Biochemist: The target is 50S ribosomal protein L29 from Bacteroidota, part of the large ribosomal subunit, and the binder is a nanobody.

Target: MTERELRKLEATIRSKMEDIKAQRISLKDSGIGGLMNSLKKVDEALYEKILPEYKKMAASANIFK

Starting nanobody: QLQLVETGGGLVKPGGSLRLSCVVSGFTVEDDVFAWVRQAPGKELEWVSSIVSEDYETYYEDSVKGRFTISTDNAKNTLYLQMSSLKPEDTAVYYCARFFWQAGYYSYWGQGTQVTVSS

Predicted complex (target, then binder):
Amino acid sequence: MTERELRKLEATIRSKMEDIKAQRISLKDSGIGGLMNSLKKVDEALYEKILPEYKKMAASANIFK
Amino acid sequence: QLQLVETGGGLVKPGGSLRLSCVVSGFTVEDDVFAWVRQAPGKELEWVSSIVSEDYETYYEDSVKGRFTISTDNAKNTLYLQMSSLKPEDTAVYYCARFFWQAGYYSYWGQGTQVTVSS
Repeated sequence: MTERELRKLEATIRSKMEDIKAQRISLKDSGIGGLMNSLKKVDEALYEKILPEYKKMAASANIFK
Repeated sequence: QLQLVETGGGLVKPGGSLRLSCVVSGFTVEDDVFAWVRQAPGKELEWVSSIVSEDYETYYEDSVKGRFTISTDNAKNTLYLQMSSLKPEDTAVYYCARFFWQAGYYSYWGQGTQVTVSS
């Protein structure tokens, strides 16, 4: 994965976290889990940096919206 | 094999208290995100509370803030929901669920435990 593609992947993940927190998209329908798995495969250090934010986003979300 | 078993429900008068338990087996509770959810008769599932077990951050639906407390006991591999100042509107079946952060969704709730708040 190129540096440009990696930056785009990170930006997409962060945008989806914001959309989920704002209830613009549901956690289940966002596809964010698949994107996090892709990130882990290509940049484990960045994945580990984002993982705590992801867990907090998931815990704070209304899991049925 | 992963199991979540909810206990501690019952009949209680308004203003009363109950503590629900969710015993987890097959996973450790200390490395995950867990939630309590509830379903009142004829209504949709409603998220109640979540905990990030790693750092003990907790989150609550607005109608239960200040009355309910989510917690864990890692030695017993158990999730709790301490409910106080109970109202008839809290009447529901309560379930616990685990977040699969790699998959991006919650699953593996148990059979539920009934809480009935009535005079």

Where is the site?

Structural biologist: It spans helical target residues between Leu27 and Ser60, plus the loop from Asn62 to Phe64. The structures are predicted, and every binding outcome is computed from them rather than measured. Numbering is sequential along each chain, with no antibody scheme. Each variant is compared with its parent, the best design so far.

Biochemist: Binder Ser50, in CDR2, rests against target Ala59 and hydrogen-bonds to its backbone. Will Ser50→Phe let the binder engage more strongly?

Structural biologist: No, far less strongly in the prediction, which finds no reliable pose. Phenylalanine lacks the hydroxyl and is probably too bulky here.

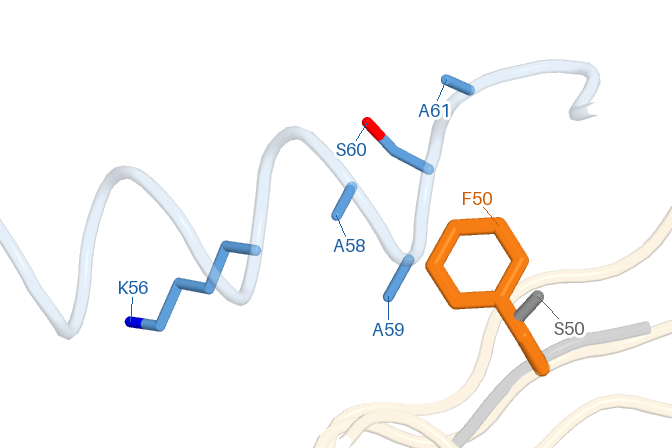
Ser50→Phe laid onto the parent's pose near target Ala59 and Ser60, with the old side chain gray, the new orange and target residues blue. Here and below, any dashes link polar atoms that lie close in one sampled model; the discussion ignores those that don't recur across predictions.

Biochemist: Binder Tyr59, also in CDR2, lies against target Ala59 and Ser60. Characterise the outcome of Tyr59→Val.

Structural biologist: Predicted binding is impaired. Valine keeps Ala59 but seems too short to reach Ser60, and binder Trp47 loses target Asn62.

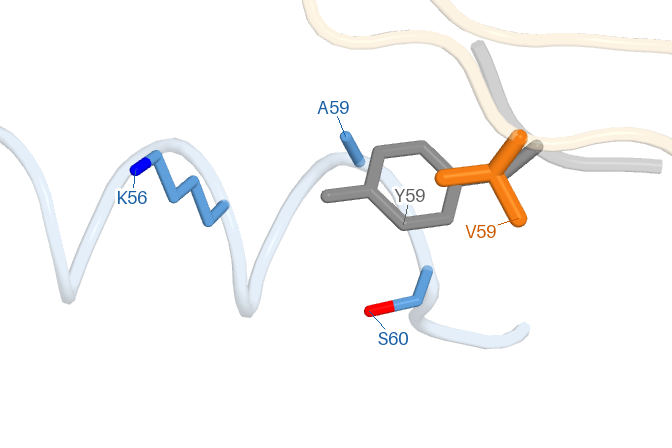
Tyr59→Val beside target Lys56, Ala59 and Ser60.

Biochemist: In CDR3, Phe99 contacts target Leu27, Tyr54 and Ala58, while Trp101 meets target Tyr47, Tyr54 and Lys55. CDR2's Ser53 has no steady partner. How do Ser53→Gly, Phe99→Tyr and Trp101→Lys affect recognition?

Structural biologist: Predicted recognition suffers greatly, and the pose becomes uncertain. Replacing an aromatic ring with a positive charge near target Lys55 may contribute, but the three effects are inseparable.

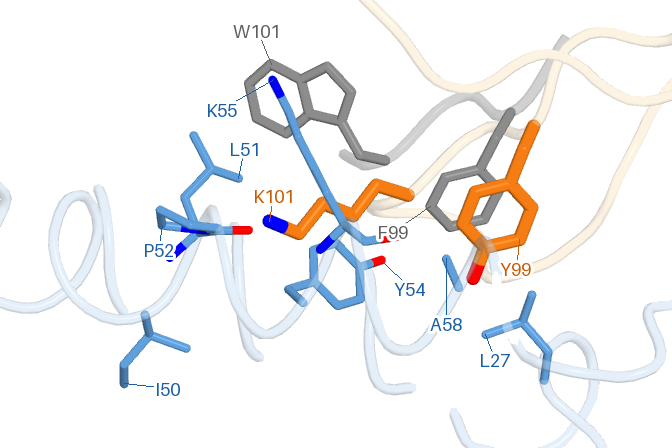
Trp101→Lys and Phe99→Tyr laid onto the parent's pose, near target Leu27, Tyr54 and Lys55.

Biochemist: CDR2's Glu54 forms a salt bridge with target Lys55. CDR3's Tyr106 touches target Ile63 and hydrogen-bonds to the backbone of Ala58. Does binding survive Glu54→Ile with Tyr106→Ala intact?

Structural biologist: No, it is predicted to weaken sharply, leaving no convincing complex. Neither new side chain can make its predecessor's polar interaction, so either could be responsible.

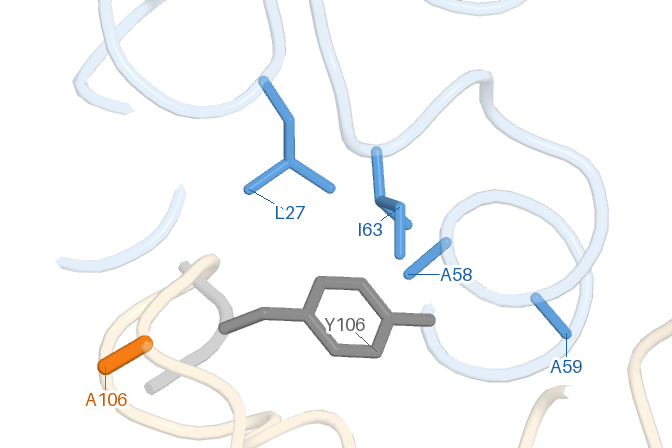
Tyr106→Ala with target Leu27, Ala58 and Ile63.

Biochemist: Will Trp101→Tyr with Tyr106→Ala, changing the rings against target Tyr54 and Ile63 respectively, strengthen engagement?

Structural biologist: No, modelled engagement is far weaker, again without a dependable pose. Suspicion falls on the recurring Tyr106→Ala, though neither variant isolates it.

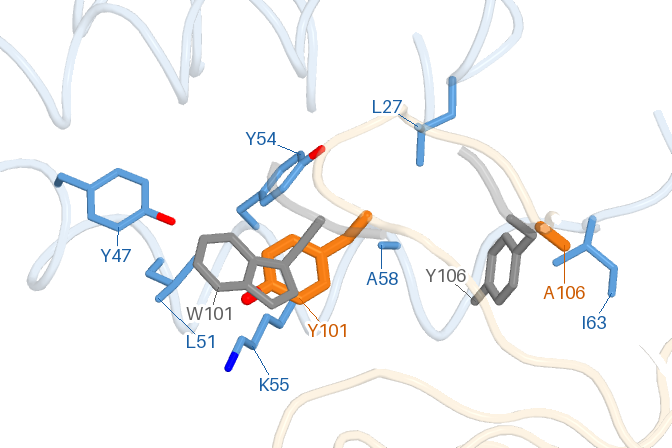
Trp101→Tyr and Tyr106→Ala among target Tyr54, Lys55, Ala58 and Ile63.

Biochemist: CDR1's Ala35 makes no steady contact. In CDR3, Phe99 sits against target Leu27, Tyr54 and Ala58, and Gln102 touches target Asn37, bonding to it through its own backbone. What is the outcome of Ala35→Trp, Phe99→Trp and Gln102→Thr?

Structural biologist: Computed binding is impaired. Trp35 reaches target Ile63 and Trp99 keeps the same partners, but Thr102 only grazes target Asn37 and Tyr47, and binder Val52 loses target Lys55. The added bulk apparently fails to offset the losses.

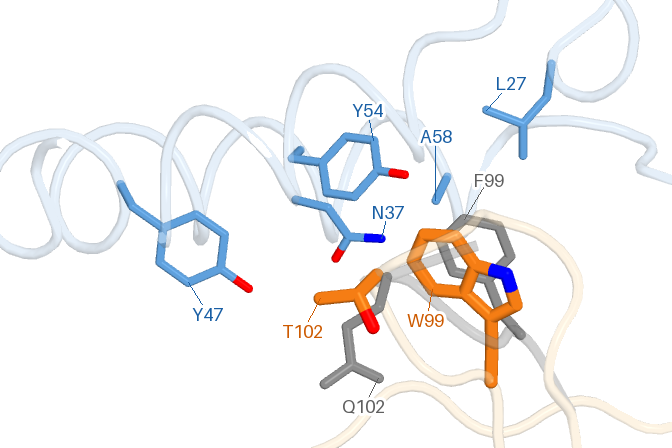
Phe99→Trp and Gln102→Thr with target Leu27, Asn37, Tyr47 and Tyr54.

Biochemist: CDR3's Gly104 skims target Leu27, Lys28, Gly33 and Tyr54. Can you help me understand how Gly104→Thr affects recognition?

Structural biologist: Predicted recognition looks essentially the same, so the parent stays. Threonine settles against Leu27 and binder Tyr106 gains target Phe64, while binder Phe99 loses Tyr54, perhaps an even trade.

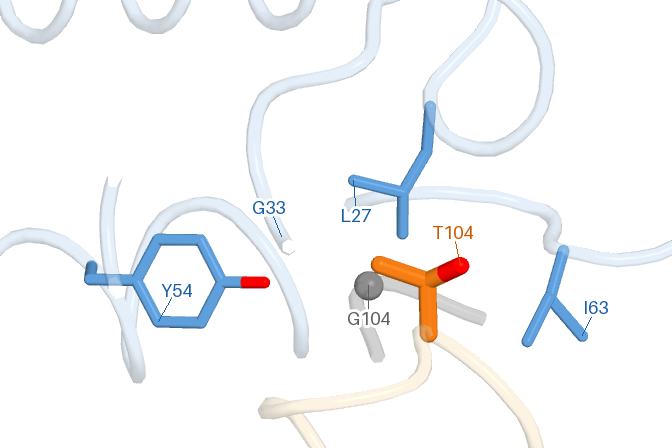
Gly104→Thr near target Leu27, Gly33 and Tyr54.

Biochemist: Binder Trp101 lies against target Tyr47, Tyr54 and Lys55, its backbone hydrogen-bonded to Tyr54. Does binding survive Trp101→Phe?

Structural biologist: Yes, and it is predicted to improve, making this the parent. Phenylalanine keeps Tyr54, Lys55 and the hydrogen bond but gives up Tyr47. Binder Gln102 also loses its bond to target Asn37, and framework Trp109 its contact with target Phe64. The smaller ring may fit more comfortably, but the contacts don't explain the gain.

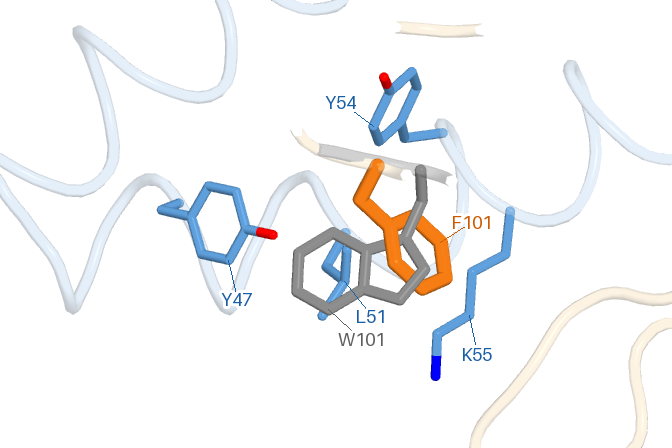
Trp101→Phe among target Tyr47, Leu51, Tyr54 and Lys55.

Biochemist: Binder Phe99 still spans target Leu27, Tyr54 and Ala58, with Gly104 brushing the surface nearby. Will Phe99→Ile and Gly104→Asn give a stronger hold?

Structural biologist: No, a much weaker one is expected. Ile99 trades all three partners for target Ile63, and Asn104 hardly reaches target Gly34. Binder Tyr106 loses its hydrogen bond to Ala58, although Phe101 gains that target residue and Trp109 regains target Phe64. The ring at 99 may help seat CDR3, though Asn104 could share the blame.

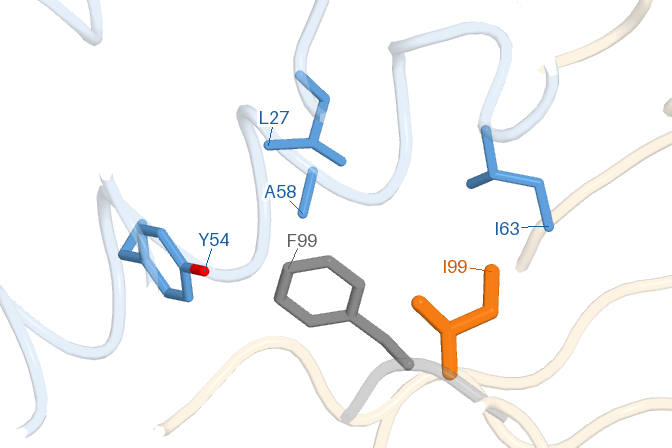
Phe99→Ile with target Leu27, Tyr54, Ala58 and Ile63.

Biochemist: CDR3's Tyr105 makes only glancing contact with target Leu27. How would you characterise Tyr105→Asn?

Structural biologist: Predicted binding is about unchanged, and the mutation isn't kept. Asparagine brushes target Leu27 and Lys28, and binder Val33 gains target Ala58. This ring seems dispensable.

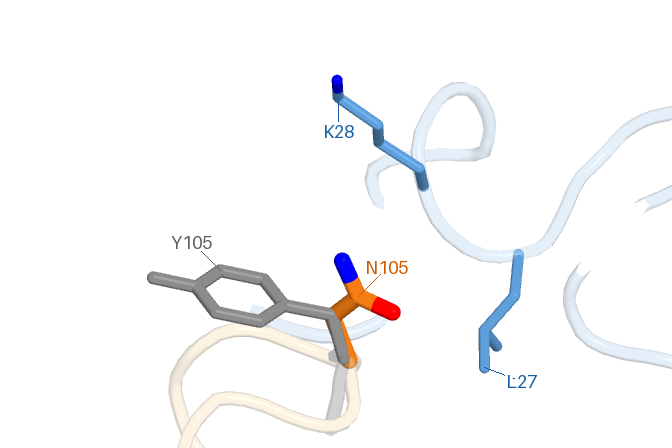
Tyr105→Asn beside target Leu27 and Lys28.

Biochemist: CDR1's Val33 contacts target Lys55 and Ala59, CDR2's Val52 contacts target Lys55 and Lys56, and binder Gln102 now just skims target Gly33, Gly34 and Asn37. What do Val33→Thr, Val52→Leu and Gln102→Ser do to recognition?

Structural biologist: It suffers badly in the model, with no trustworthy placement. Added polarity at 33 or length at 52 could disturb close packing, but no single cause is established.

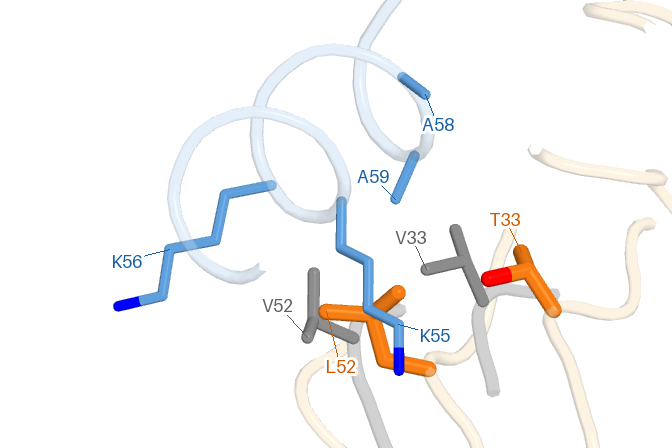
Val52→Leu and Val33→Thr near target Lys55, Lys56 and Ala59.

Biochemist: Does binding withstand Phe99→Met alone, replacing the ring against target Leu27, Tyr54 and Ala58?

Structural biologist: No, predicted binding weakens. Methionine retains only Ala58, and binder Tyr106 loses its hydrogen bond there while gaining target Phe64. A flexible chain probably cannot cover this patch as a flat ring does.

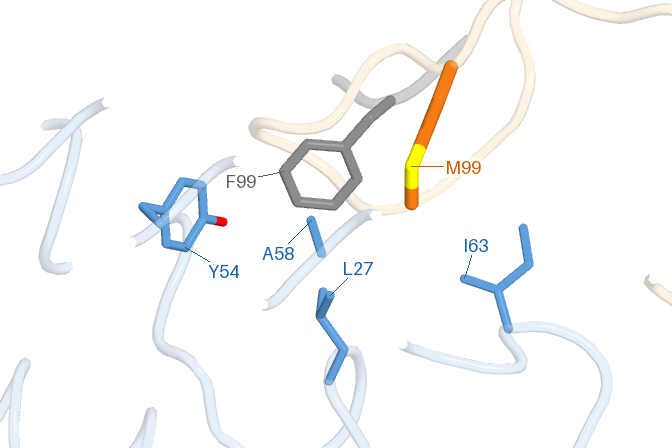
Phe99→Met among target Leu27, Tyr54 and Ala58.

Biochemist: In this parent, Tyr106 contacts target Leu27, Ala58 and Ile63 and bonds to Ala58's backbone. Will Tyr106→Val tighten engagement?

Structural biologist: No, computed engagement is far weaker, and no clear pose emerges. Valine is hydrophobic too, so tyrosine's reach, its hydroxyl or both probably matter.

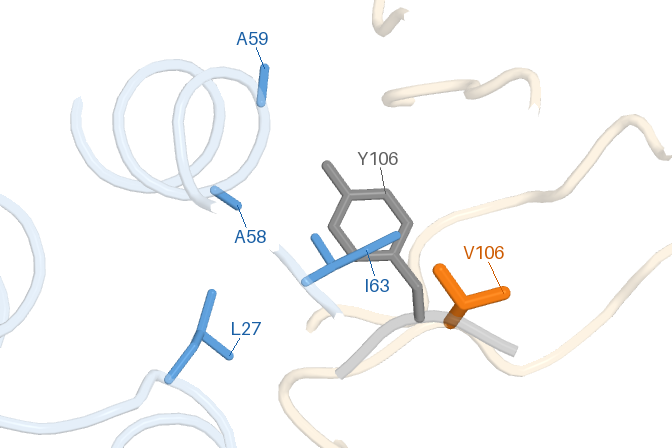
Tyr106→Val with target Leu27, Ala58 and Ile63.

Biochemist: Binder Ser53 lacks a steady contact, while Tyr59 covers target Ala59 and Ser60. Characterise Ser53→Val with Tyr59→His.

Structural biologist: Predicted binding improves, and both mutations enter the parent. Histidine's ring keeps both partners, while Val53 has no lasting contact. Binder Val33 gains target Ala58 and Trp109 regains target Phe64, but Trp47 loses target Asn62. The binder may sit slightly differently, though neither mutation can take sole credit.

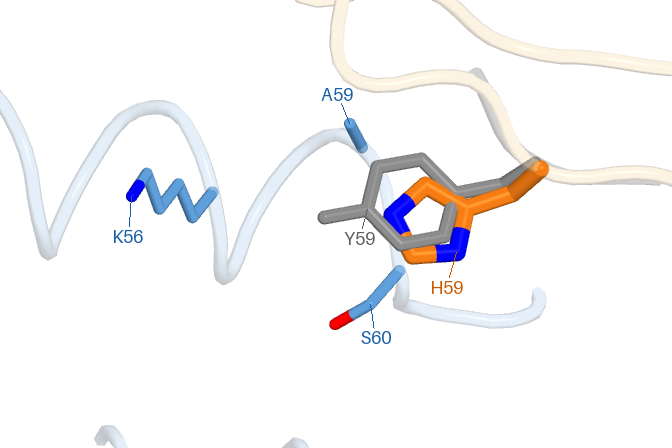
Tyr59→His beside target Lys56, Ala59 and Ser60.

Biochemist: Binder Val33 now touches target Lys55, Ala58 and Ala59, and Phe101 touches target Tyr54 and Lys55. How does recognition respond to Val33→Thr with Phe101→Leu?

Structural biologist: It is predicted to suffer. Thr33 keeps only Ala59. Leu101 retains its packing and backbone bond with Tyr54 and adds target Leu51. Both let go of Lys55, whose long aliphatic stem is plausibly a useful packing surface.

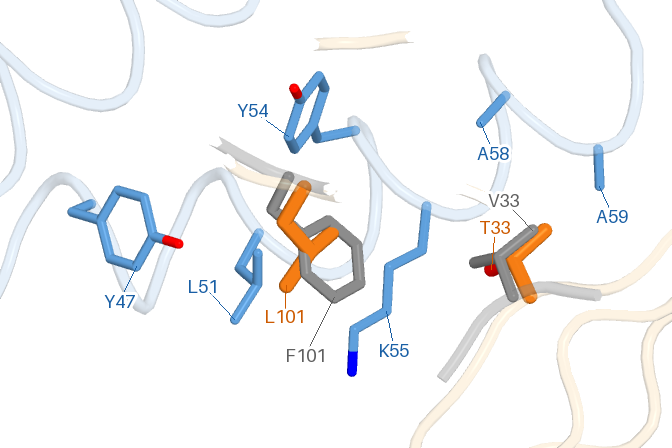
Phe101→Leu and Val33→Thr among target Leu51, Tyr54, Lys55 and Ala59.

Biochemist: Binder Val33 leans on that same lysine, while CDR2's Glu54 and Glu57 form salt bridges with target Lys55 and Lys56 respectively. Does binding stay intact with Val33→Leu, Glu54→Trp and Glu57→Asp?

Structural biologist: No, modelled binding falls steeply, and the pose is unresolved. Crowding at 33, a lost charge at 54 and shorter reach at 57 could each contribute.

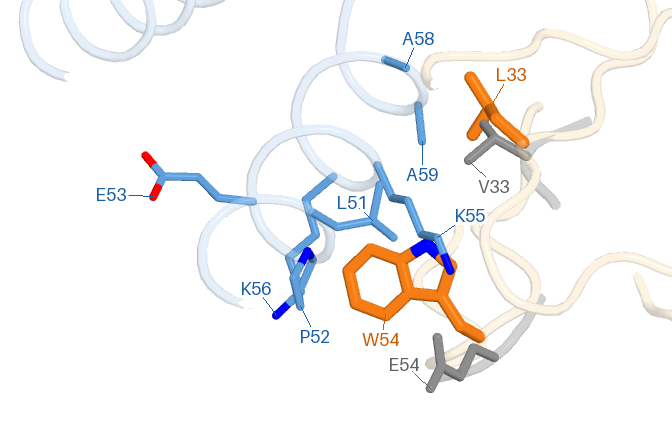
Val33→Leu and Glu54→Trp laid onto the parent's pose, near target Lys55, Lys56 and Ala59.

Biochemist: Binder His59 contacts target Ala59 and Ser60, CDR3's Phe100 has no steady partner, and Tyr105 grazes target Leu27. Will His59→Tyr, Phe100→Asp and Tyr105→Asn make the binder engage more strongly?

Structural biologist: Yes, more strongly by prediction, and this becomes the parent. Tyr59 keeps both partners, Asp100 has none, and Asn105 brushes target Leu27 and Lys28. Binder Phe101 gains target Leu51, so CDR3 may settle better, but the contacts don't reveal which mutation helps.

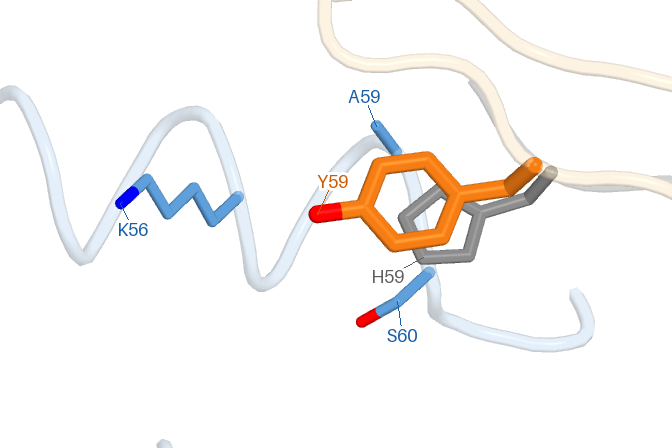
His59→Tyr with target Lys56, Ala59 and Ser60.

Biochemist: Binder Ser50 still touches target Ala59 and bonds to its backbone. What is the outcome of Ser50→Phe on this parent?

Structural biologist: Predicted binding is severely impaired. The ring contacts target Ala59 and Ser60, but the hydrogen bond is gone. Binder Glu57 stops packing against target Lys56 and Tyr59 loses Ser60, suggesting that the bulk displaces its neighbours.

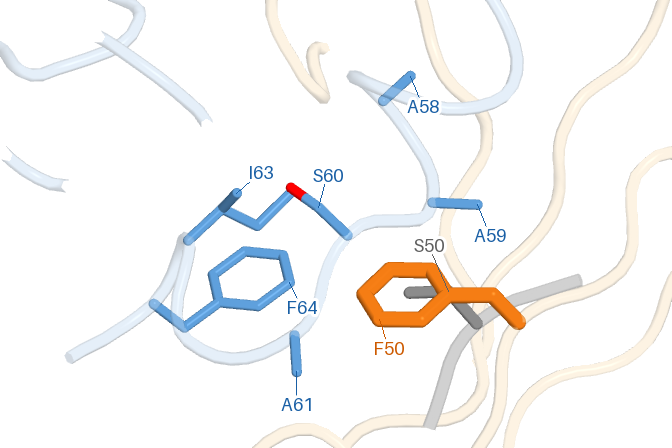
Ser50→Phe near target Ala59, Ser60, Ile63 and Phe64.

Biochemist: Which design ranks highest overall?

Structural biologist: The one carrying Ser53→Val, Phe100→Asp, Trp101→Phe and Tyr105→Asn, with position 59 back to tyrosine. It is predicted to bind far better than the start, with a confidently modelled interface.

Its sequence: QLQLVETGGGLVKPGGSLRLSCVVSGFTVEDDVFAWVRQAPGKELEWVSSIVVEDYETYYEDSVKGRFTISTDNAKNTLYLQMSSLKPEDTAVYYCARFDFQAGNYSYWGQGTQVTVSS

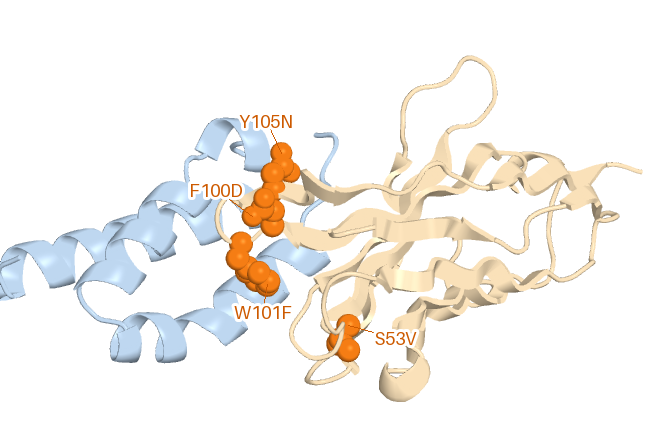
The whole final complex, with the target pale blue, the binder pale orange and side chains that differ from the start as orange spheres.

Biochemist: What does this target want from a binder?

Structural biologist: The predictions favor three aromatic residues in CDR3: Phe99 across target Leu27, Tyr54 and Ala58; phenylalanine over tryptophan at 101, against target Leu51, Tyr54 and Lys55; and Tyr106, reaching target Ile63 and hydrogen-bonding to Ala58's backbone. In CDR2 they favor small, polar Ser50 against target Ala59, and a ring at 59 that reaches target Ser60.

The best design also keeps compact Val33 and Val52 against target Lys55, and Glu54 and Glu57 paired with target Lys55 and Lys56, though the evidence for these comes only from combined mutations. Framework Val37, Leu45, Trp47 and Trp109, never varied, surround target Phe64. Binder positions 53, 100 and 105 make little contact and accept change. The predictions argue against bulk at 50 and against trading the rings at 59, 99 or 106 for nonaromatic side chains.